The target is a glutathione S-transferase from Chelicerata.

Target sequence: MTIDVYLASASGPCRAVLMTAKYLGIDVNQKNVDLMAGEQLKPEYLKMNPQHCVPTIDDNGFYLWESRAILAYLANKYAPDNEVYPKDPKERAIVDRLLYFDIGTLYKAEGEYLYPQLFKGQPADPEKAEAFKKTLALLEGFLSKTAYVAGDHITLADFSIIASLSFAEAADYSYADYPKITAWMEKLKSEIPSYKEINEVPLQQFKAFLKSKK

Starting minibinder sequence: MKLSKEEFKDELFSFIMYAIFVQASGGEELPDEFLKEFDELVKDNPELTEEFKKDPKFKARIEYLIEEVRKRQ

Predicted starting complex, target first:
Amino acid sequence: MTIDVYLASASGPCRAVLMTAKYLGIDVNQKNVDLMAGEQLKPEYLKMNPQHCVPTIDDNGFYLWESRAILAYLANKYAPDNEVYPKDPKERAIVDRLLYFDIGTLYKAEGEYLYPQLFKGQPADPEKAEAFKKTLALLEGFLSKTAYVAGDHITLADFSIIASLSFAEAADYSYADYPKITAWMEKLKSEIPSYKEINEVPLQQFKAFLKSKK
Amino acid sequence: MKLSKEEFKDELFSFIMYAIFVQASGGEELPDEFLKEFDELVKDNPELTEEFKKDPKFKARIEYLIEEVRKRQ
């Protein structure tokens, strides 16, 4: 049984889904969406996902979007005993808290700092830079206490957060001031199967694409 | 500002890429200031806007952003 994943390969949320599927041994059919041409705005896509975003999955007629919900769905349905999404309520709550931290704080602050610079040619905004630095300092503090973001083993939160951070890394953001983040990223790059193929290759292709269009 | 075709294409690409990462990848609403800037681009360059609306690679994105501007007025 194969799940369709509608995606754009450079998207952090999409790469988080791909890393999770690969780690759990879930077969996926990657369906590239031409976001530039607006394929996600067409009626057939809107019937699956009225918010017209990626990633969107089609699991045999069950449509779902929001990458962090997709991660939980994949773990619950296809790997319910895997510790990436623990069943203990306290452990699960910590994973969930970090997924919300990622979408509501980390990923948001990253985009607010980087996207105006990358896509609109604007100079770095010092307030946005400081907000992103404060967020990284929080993450650094989490990783000073545990080997992974949520505890002593890899979880869904690690997949989601490294996908967010690897975009900034590809945009030449330096994590040198955050030694725990740096070490944790290097560890995950070695532990996550096909990490380079899922993250580094499409991010370098996207970087080259931006350079050629500007 | 009235732009050359190449300058307009560059500006349009910038608006589309920003919108893709904020909305299509991030799932967030486009900021009011962003839409106001897009509206100015279109209003200052009406012939080029109509030209790029004929290109299937840009048509859906331009029409979507124009409609988002209209919703906010």
């Amino acid at each position: 049984m194969t799940i369709d994943v509608y995606l754009a390969s450079a998207s952090g949320p999409c790469r988080a889904v791909l890393m999770t599927a690969k780690y759990l041994g879930i077969d996926v059919n990657q369906k590239n969406v031409d976001l530039m041409a607006g394929e996600q705005l067409k009626p057939e896509y809107l019937k699956m996902n009225p918010q017209h975003c990626v990633p969107t999955i089609d699991d045999n007629g069950f449509y779902l979007w929001e990458s962090r919900a997709i991660l939980a769905y994949l773990a619950n349905k296809y790997a319910p005993d895997n510790e990436v999404y623990p069943k203990d309520p306290k452990e699960r709550a910590i994973v969930d808290r970090l997924l919300y931290f990622d979408i509501g704080t980390l990923y948001k602050a990253e985009g607010e700092y980087l996207y105006p610079q990358l896509f609109k040619g604007q100079p770095a905004d010092p307030e946005k830079a400081e907000a992103f630095k404060k967020t990284l300092a929080l993450l650094e503090g989490f990783l000073s206490k545990t080997a992974y973001v949520a505890g002593d083993h890899i979880t869904l939160a690690d997949f989601s957060i490294i996908a967010s951070l690897s975009f900034a890394e590809a945009a030449d953001y330096s994590y040198a001031d955050y030694p725990k983040i740096t070490a944790w990223m290097e560890k995950l790059k070695s532990e996550i199967p096909s990490y380079k193929e899922i993250n580094e290759v499409p991010l370098q292709q996207f970087k080259a694409f931006l350079k050629s269009k500007k | 500002m009235k732009l050359s075709k190449e300058e307009f294409k560059d500006e349009l690409f910038s608006f589309i890429m920003y919108a893709i990462f904020v909305q299509a990848s991030g799932g967030e609403e486009l900021p009011d200031e962003f839409l106001k800037e897009f509206d100015e681009l279109v209003k200052d360059n009406p012939e080029l806007t109509e030209e790029f609306k004929k290109d299937p690679k840009f048509k859906a994105r331009i029409e979507y952003l124009i409609e988002e501007v209209r919703k906010r007025q």

All structures described here, and all gains, losses and ties in binding, are computed rather than measured.

If S14I were made, binding to the target would be expected to weaken relative to the starting design, which is the current lead. In the binder's helix 1, S14 hydrogen bonds to the backbone of target F119. Isoleucine rests against target F119 and K120 but has no hydroxyl, and the added packing apparently does not repay the lost bond.

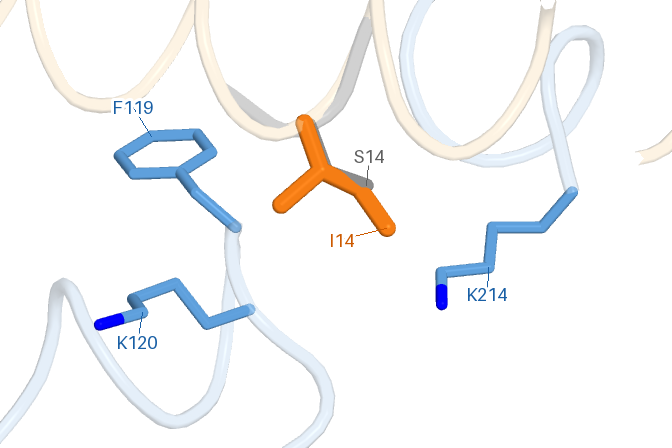
S14I is shown near target F119, K120 and K214, with the old side chain gray, the new one orange and target residues blue. In every panel, a dashed line is a polar contact in that particular model; the description keeps to bonds found in a majority of the models.

The next mutant carries Y64L and is predicted to underperform the current lead. Binder Y64, in helix 4, lies against target L41 and H52, whereas the shorter leucine reaches only L41. Lost reach may contribute, though the hydrogen bond from binder S25 to target Y107 also disappears.

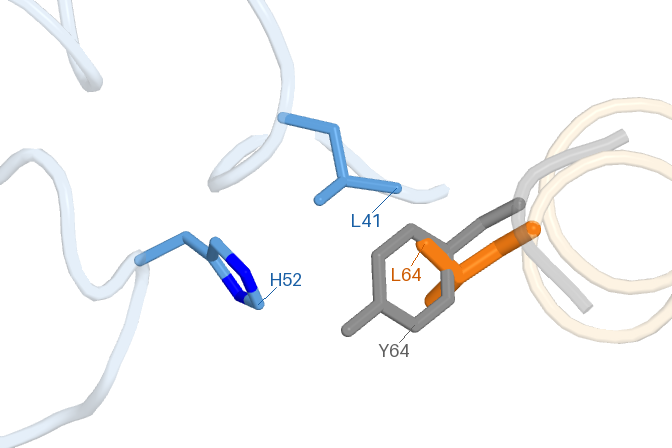
Y64L is shown beside target L41 and H52.

The binder with M17E/S25L is a weaker predicted hit than the current lead. In helix 1, binder M17 sits among target F119, F206 and F209. Glutamate keeps F119, meets target M36 and forms a salt bridge with target K213, but leaves the other rings. Further along that helix, L25 replaces serine's hydrogen bonds to target S11 and Y107 with only a backbone bond to Y107. Either substitution could be responsible.

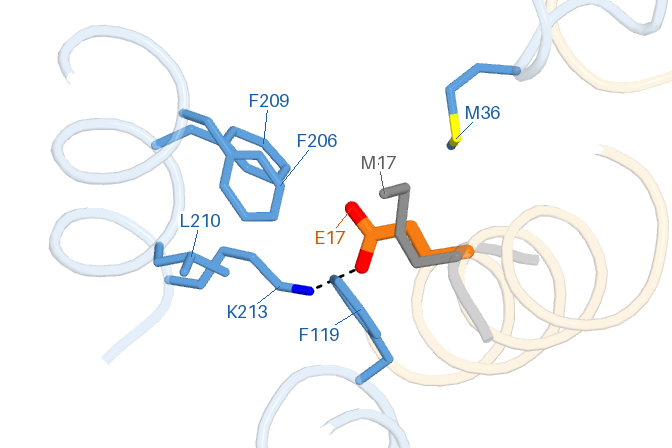
M17E is shown among target M36, F119, F206, F209, L210 and K213.

After F21R, the binder is expected to hold the target far more loosely than the current lead does. Binder F21, in helix 1, nestles in an aromatic cluster of target Y115, F119, F167 and F206. Arginine retains only Y115, and the binder also loses its S14 hydrogen bond and the salt bridge from its E37 to target K120. A flexible, charged side chain seems a poor replacement for a ring in such nonpolar surroundings.

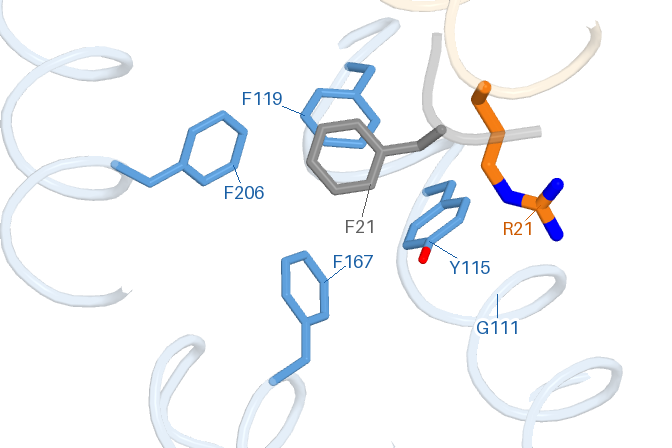
F21R is shown with target G111, Y115, F119, F167 and F206.

With F21Y/K57Y, the binder is predicted to rank far below the current lead. Tyrosine at position 21 meets target G111 and F119 but leaves Y115, F167 and F206. In a binder loop, K57 only grazes target M36 and A37, while its replacement leans on M36. Binder F13 also loses much of its packing. The aromatic cluster may have no place for an extra hydroxyl, consistent with the arginine result, but K57Y could share the blame.

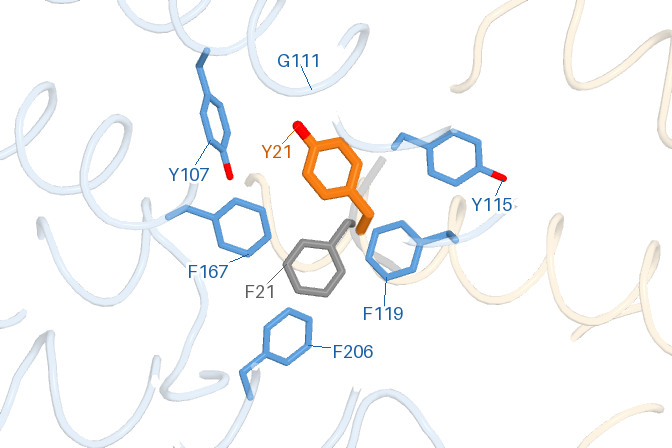
F21Y is shown with target Y107, G111, Y115, F119, F167 and F206.

If P56N were made, predicted binding would be essentially untouched. Neither proline nor asparagine makes lasting contact with the target from this binder loop, which plausibly explains the tie. The substitution is not kept.

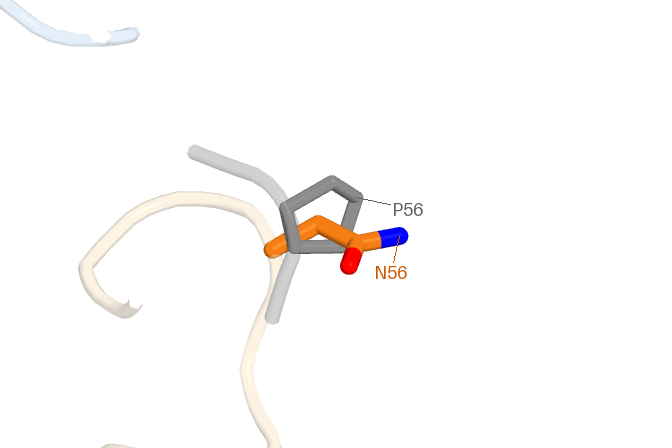
P56N is shown with no target residue close enough to draw.

A mutant carrying I20K/F58Y falls far short of the current lead in computed binding. Binder I20, in helix 1, rests on target L35 and M36, and binder F58 meets the same methionine from a loop. The mutant cannot be placed reliably on the target, so it has no new contacts to interpret. Burying a lysine's charge against those greasy side chains is a plausible cost, but its effect cannot be separated from that of the added hydroxyl at position 58.

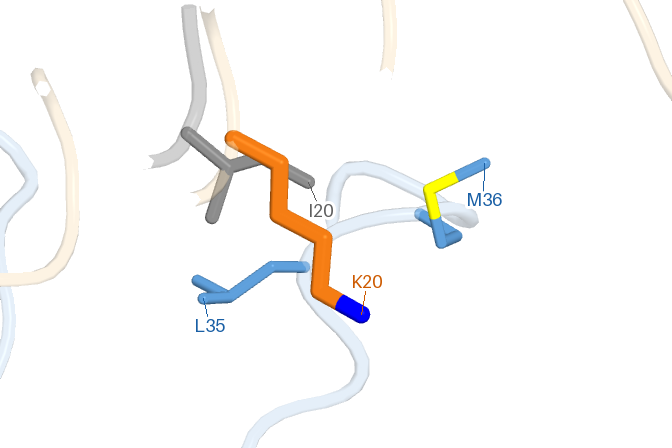
I20K is shown beside target L35 and M36.

The binder with D10N is predicted to be a hit comparable to the current lead. Aspartate and asparagine at this helix 1 position both just brush target K213, so the negative charge appears to contribute little. The starting design remains the current lead.

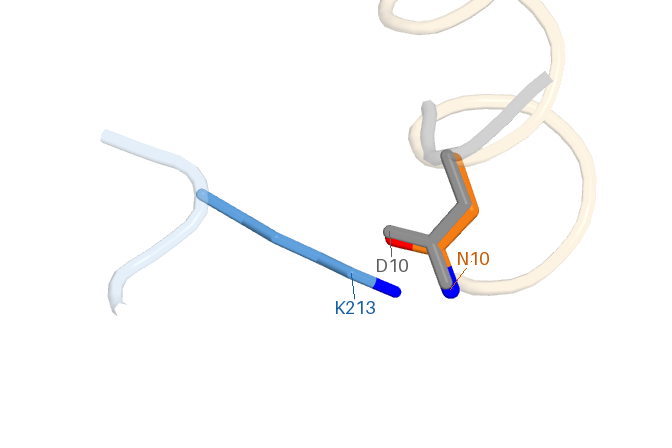
D10N is shown near target K213.

After F13K/M17K, the modelled binder grips the target far more loosely than the current lead does. Binder F13, in helix 1, spreads across target M36, F209, L210, K213 and K214, but lysine there finds no lasting partner. Lysine at position 17 keeps target F119 and F209 while losing F206. Together they exchange nonpolar surface for positive charge near the target's own lysines, so lost packing and repulsion may both contribute.

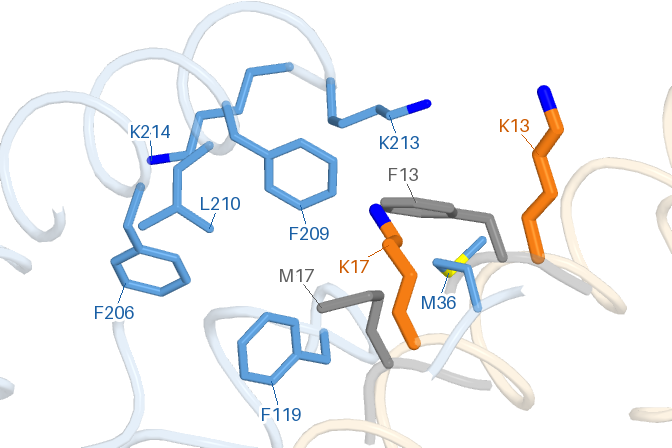
F13K and M17K are shown with target M36, F119, F206, F209, L210, K213 and K214.

With F13E/A60I, the binder is predicted to rank above the current lead. Glutamate at position 13 gives up much of the ring's packing, but stays against target M36 and forms a salt bridge with target K213. In helix 4, binder A60 only skims target A37, G38 and L41, whereas the larger isoleucine settles against target G38, L41 and K42. Complementary charge, a better filled gap or both could explain the gain, which comes even though binder Y64 slips away from target H52. This mutant becomes the current lead, and both substitutions are carried forward.

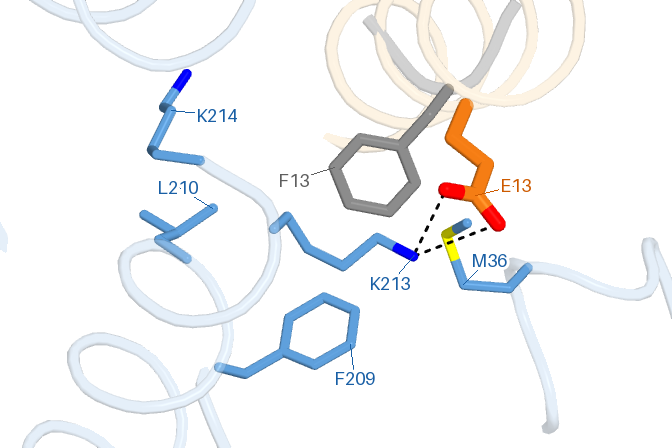
F13E is shown with target M36, F209, L210, K213 and K214.

If Y18A/V22A were made, binding would be expected to suffer severely compared with the current lead. Binder Y18, in helix 1, covers target Y115, P116, F119 and K120, and alanine reaches only F119. Position 22, a turn further on, has just a glancing contact with target Y115 as either valine or alanine. Removing the tyrosine ring is therefore the likelier cause, although it is not tested alone. The disturbance also spreads, with binder E13 losing its salt bridge and binder A24 its backbone hydrogen bond to target V54.

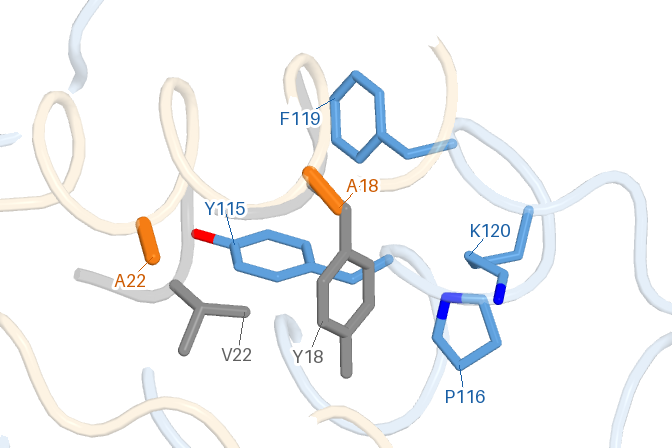
Y18A and V22A are shown with target Y115, P116, F119 and K120.

The mutant carrying S4N roughly matches the current lead in computed binding. This loop position near the binder's N terminus does not engage the target consistently with either side chain, so a swap between small polar residues presumably has little to alter. It is not retained.

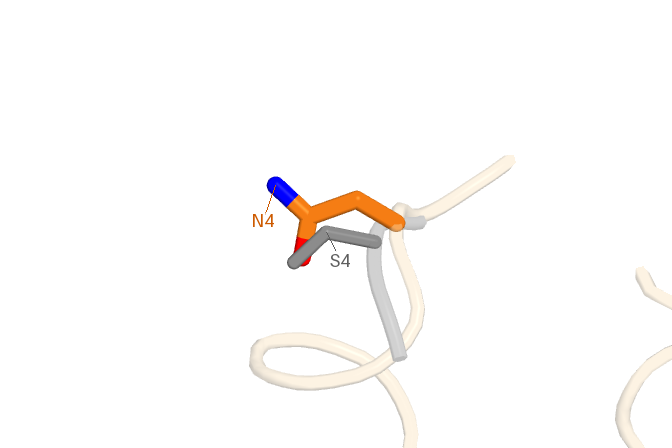
S4N is shown with no target residue near enough to appear.

The binder with E13F/E28H is about as strong a predicted hit as the current lead. The restored phenylalanine lies against target M36, F209 and K213, trading glutamate's salt bridge for packing. In a binder loop, E28 pairs with target K108, while histidine merely grazes target I103, Y107 and K108. Both substitutions might be neutral, or their effects might cancel. Because this mutant has F13 back and still keeps pace, it points toward A60I as a source of the earlier gain, but E28H prevents a clean attribution. The current lead keeps E13 and E28.

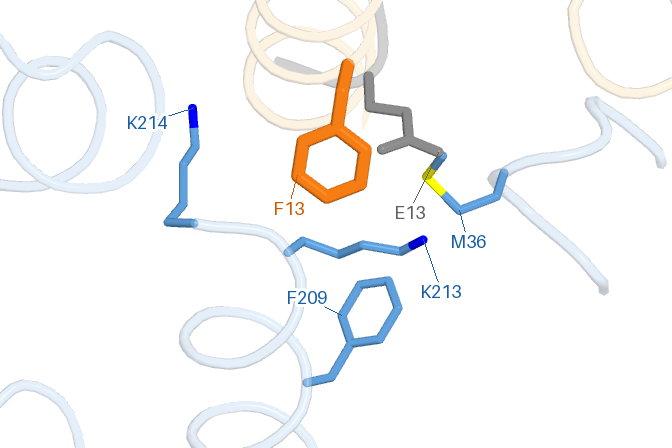
E13F is shown with target M36, F209, K213 and K214.

After I60E/R61F, the binder is expected to hold on more loosely than the current lead does. Glutamate at position 60 exchanges isoleucine's packing on target G38, L41 and K42 for a salt bridge with K42. Next door in helix 4, binder R61 lies along target M36, A37 and G38, and phenylalanine shifts to M36, G38 and L41. Elsewhere, the binder's E13 salt bridge and A24 backbone bond disappear. The new charge pair may be worth less than the nonpolar contact it replaces, or the rigid ring may fit awkwardly.

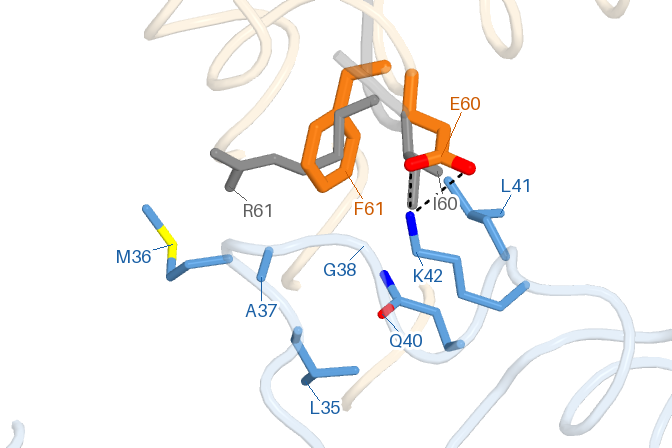
I60E and R61F are shown with target L35, M36, A37, G38, Q40, L41 and K42.

With V22M/Y64N, the binder ranks below the current lead in the predictions. Methionine at position 22 skims target Y115 just as valine does, and asparagine at position 64 keeps tyrosine's contact with target L41, so the local contacts do not explain the drop. The visible losses lie further along helix 1, where binder Q23 leaves target H52, and binder A24 and S25 lose their hydrogen bonds to target V54 and S11, respectively. A shift in how that helix sits is one possible reading.

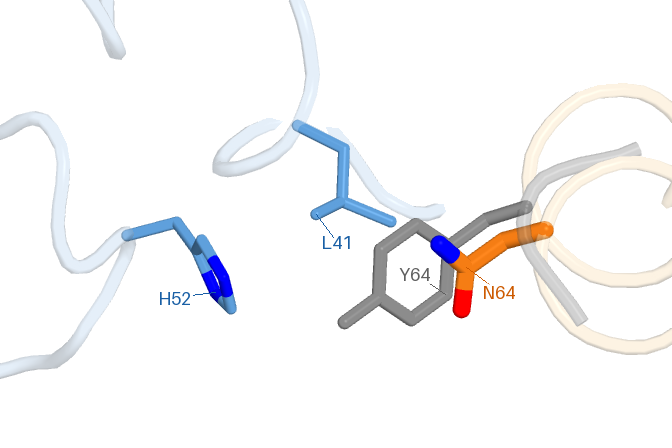
Y64N is shown beside target L41 and H52.

If A24L were made, predicted binding would be compromised relative to the current lead. Binder A24, near the end of helix 1, lies close enough to a target loop for its backbone to hydrogen bond with that of V54. Leucine gains contact with target C53, but the backbone bond goes, as do the bonds from binder S25 to target S11 and Y107. The extra bulk probably props the helix away from partners that need a close approach.

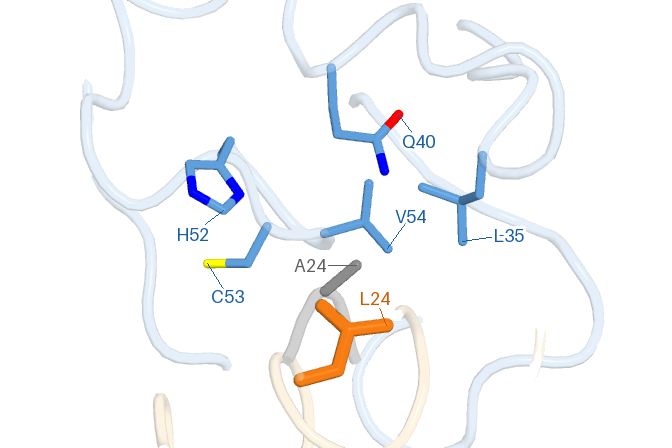
A24L is shown with target L35, Q40, H52, C53 and V54.

A mutant carrying R61M is predicted to outperform the current lead. In helix 4, arginine rests on target M36, A37 and G38, whereas methionine touches only G38, so added contact at this position cannot explain the gain. One possibility is that a flexible, uncharged side chain is easier to accommodate beside this largely nonpolar stretch. Phenylalanine also removes the charge, but it is more rigid and appears only together with I60E, so that weaker mutant does not settle the question. R61M is kept.

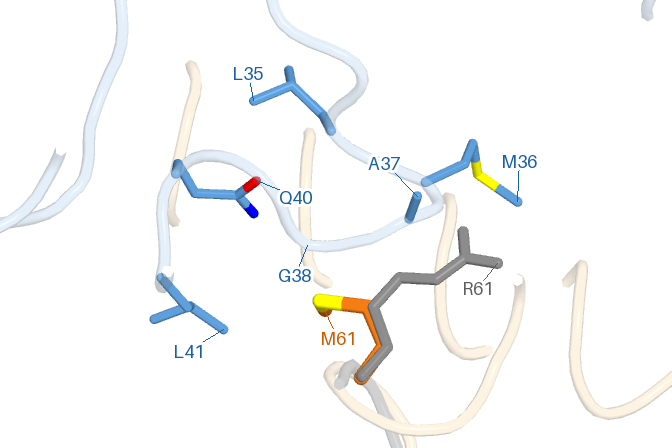
R61M is shown with target L35, M36, A37, G38, Q40 and L41.

The best design overall carries F13E/A60I/R61M. It is predicted to bind far better than the starting design, and its interface is modelled with confidence.

Final minibinder sequence: MKLSKEEFKDELESFIMYAIFVQASGGEELPDEFLKEFDELVKDNPELTEEFKKDPKFKIMIEYLIEEVRKRQ

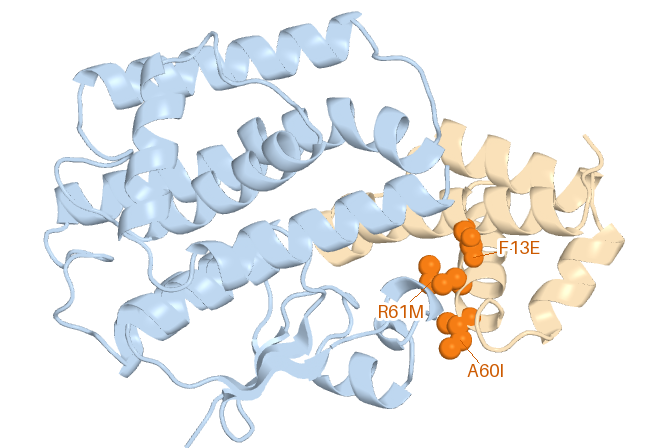
The final complex is shown with the target pale blue, the binder pale orange and the side chains of F13E/A60I/R61M as orange spheres.

Against this target, the predictions favor a binder whose helix 1 presents a broad nonpolar face. Phenylalanine at binder position 21 fills the cluster of target Y115, F119, F167 and F206, and has the most direct support because arginine alone causes a large loss. Around it, binder Y18 lays a ring over target Y115 and P116, binder M17 reaches target F206 and F209, and binder I20 covers target L35 and M36. Mutants that add charge at position 17 or 20, or trim position 18, all fare worse, though each carries a second substitution.

Beside that face, the predictions favor small residues that preserve hydrogen bonds: binder S14 to the backbone of target F119, binder A24 to the backbone of target V54, and probably binder S25 to target S11 and Y107. Bulky nonpolar replacements are best avoided there. The binder's acidic E13, E28 and E37 pair with target K213, K108 and K120, respectively, although none is shown to be essential. Position 13 appears to accept glutamate or phenylalanine, while lysine there belongs to a far weaker mutant.

On binder helix 4, the favored combination is nonpolar I60 and flexible, uncharged M61 against the target stretch from G38 to K42, with a tyrosine ring at binder position 64 beside target L41 and H52. Binder positions 4, 10 and 56 tolerate asparagine with little predicted effect. Throughout, the predictions favor keeping the aromatic packing and close hydrogen bonds intact, and keeping charged side chains at the rim, opposite a complementary charge.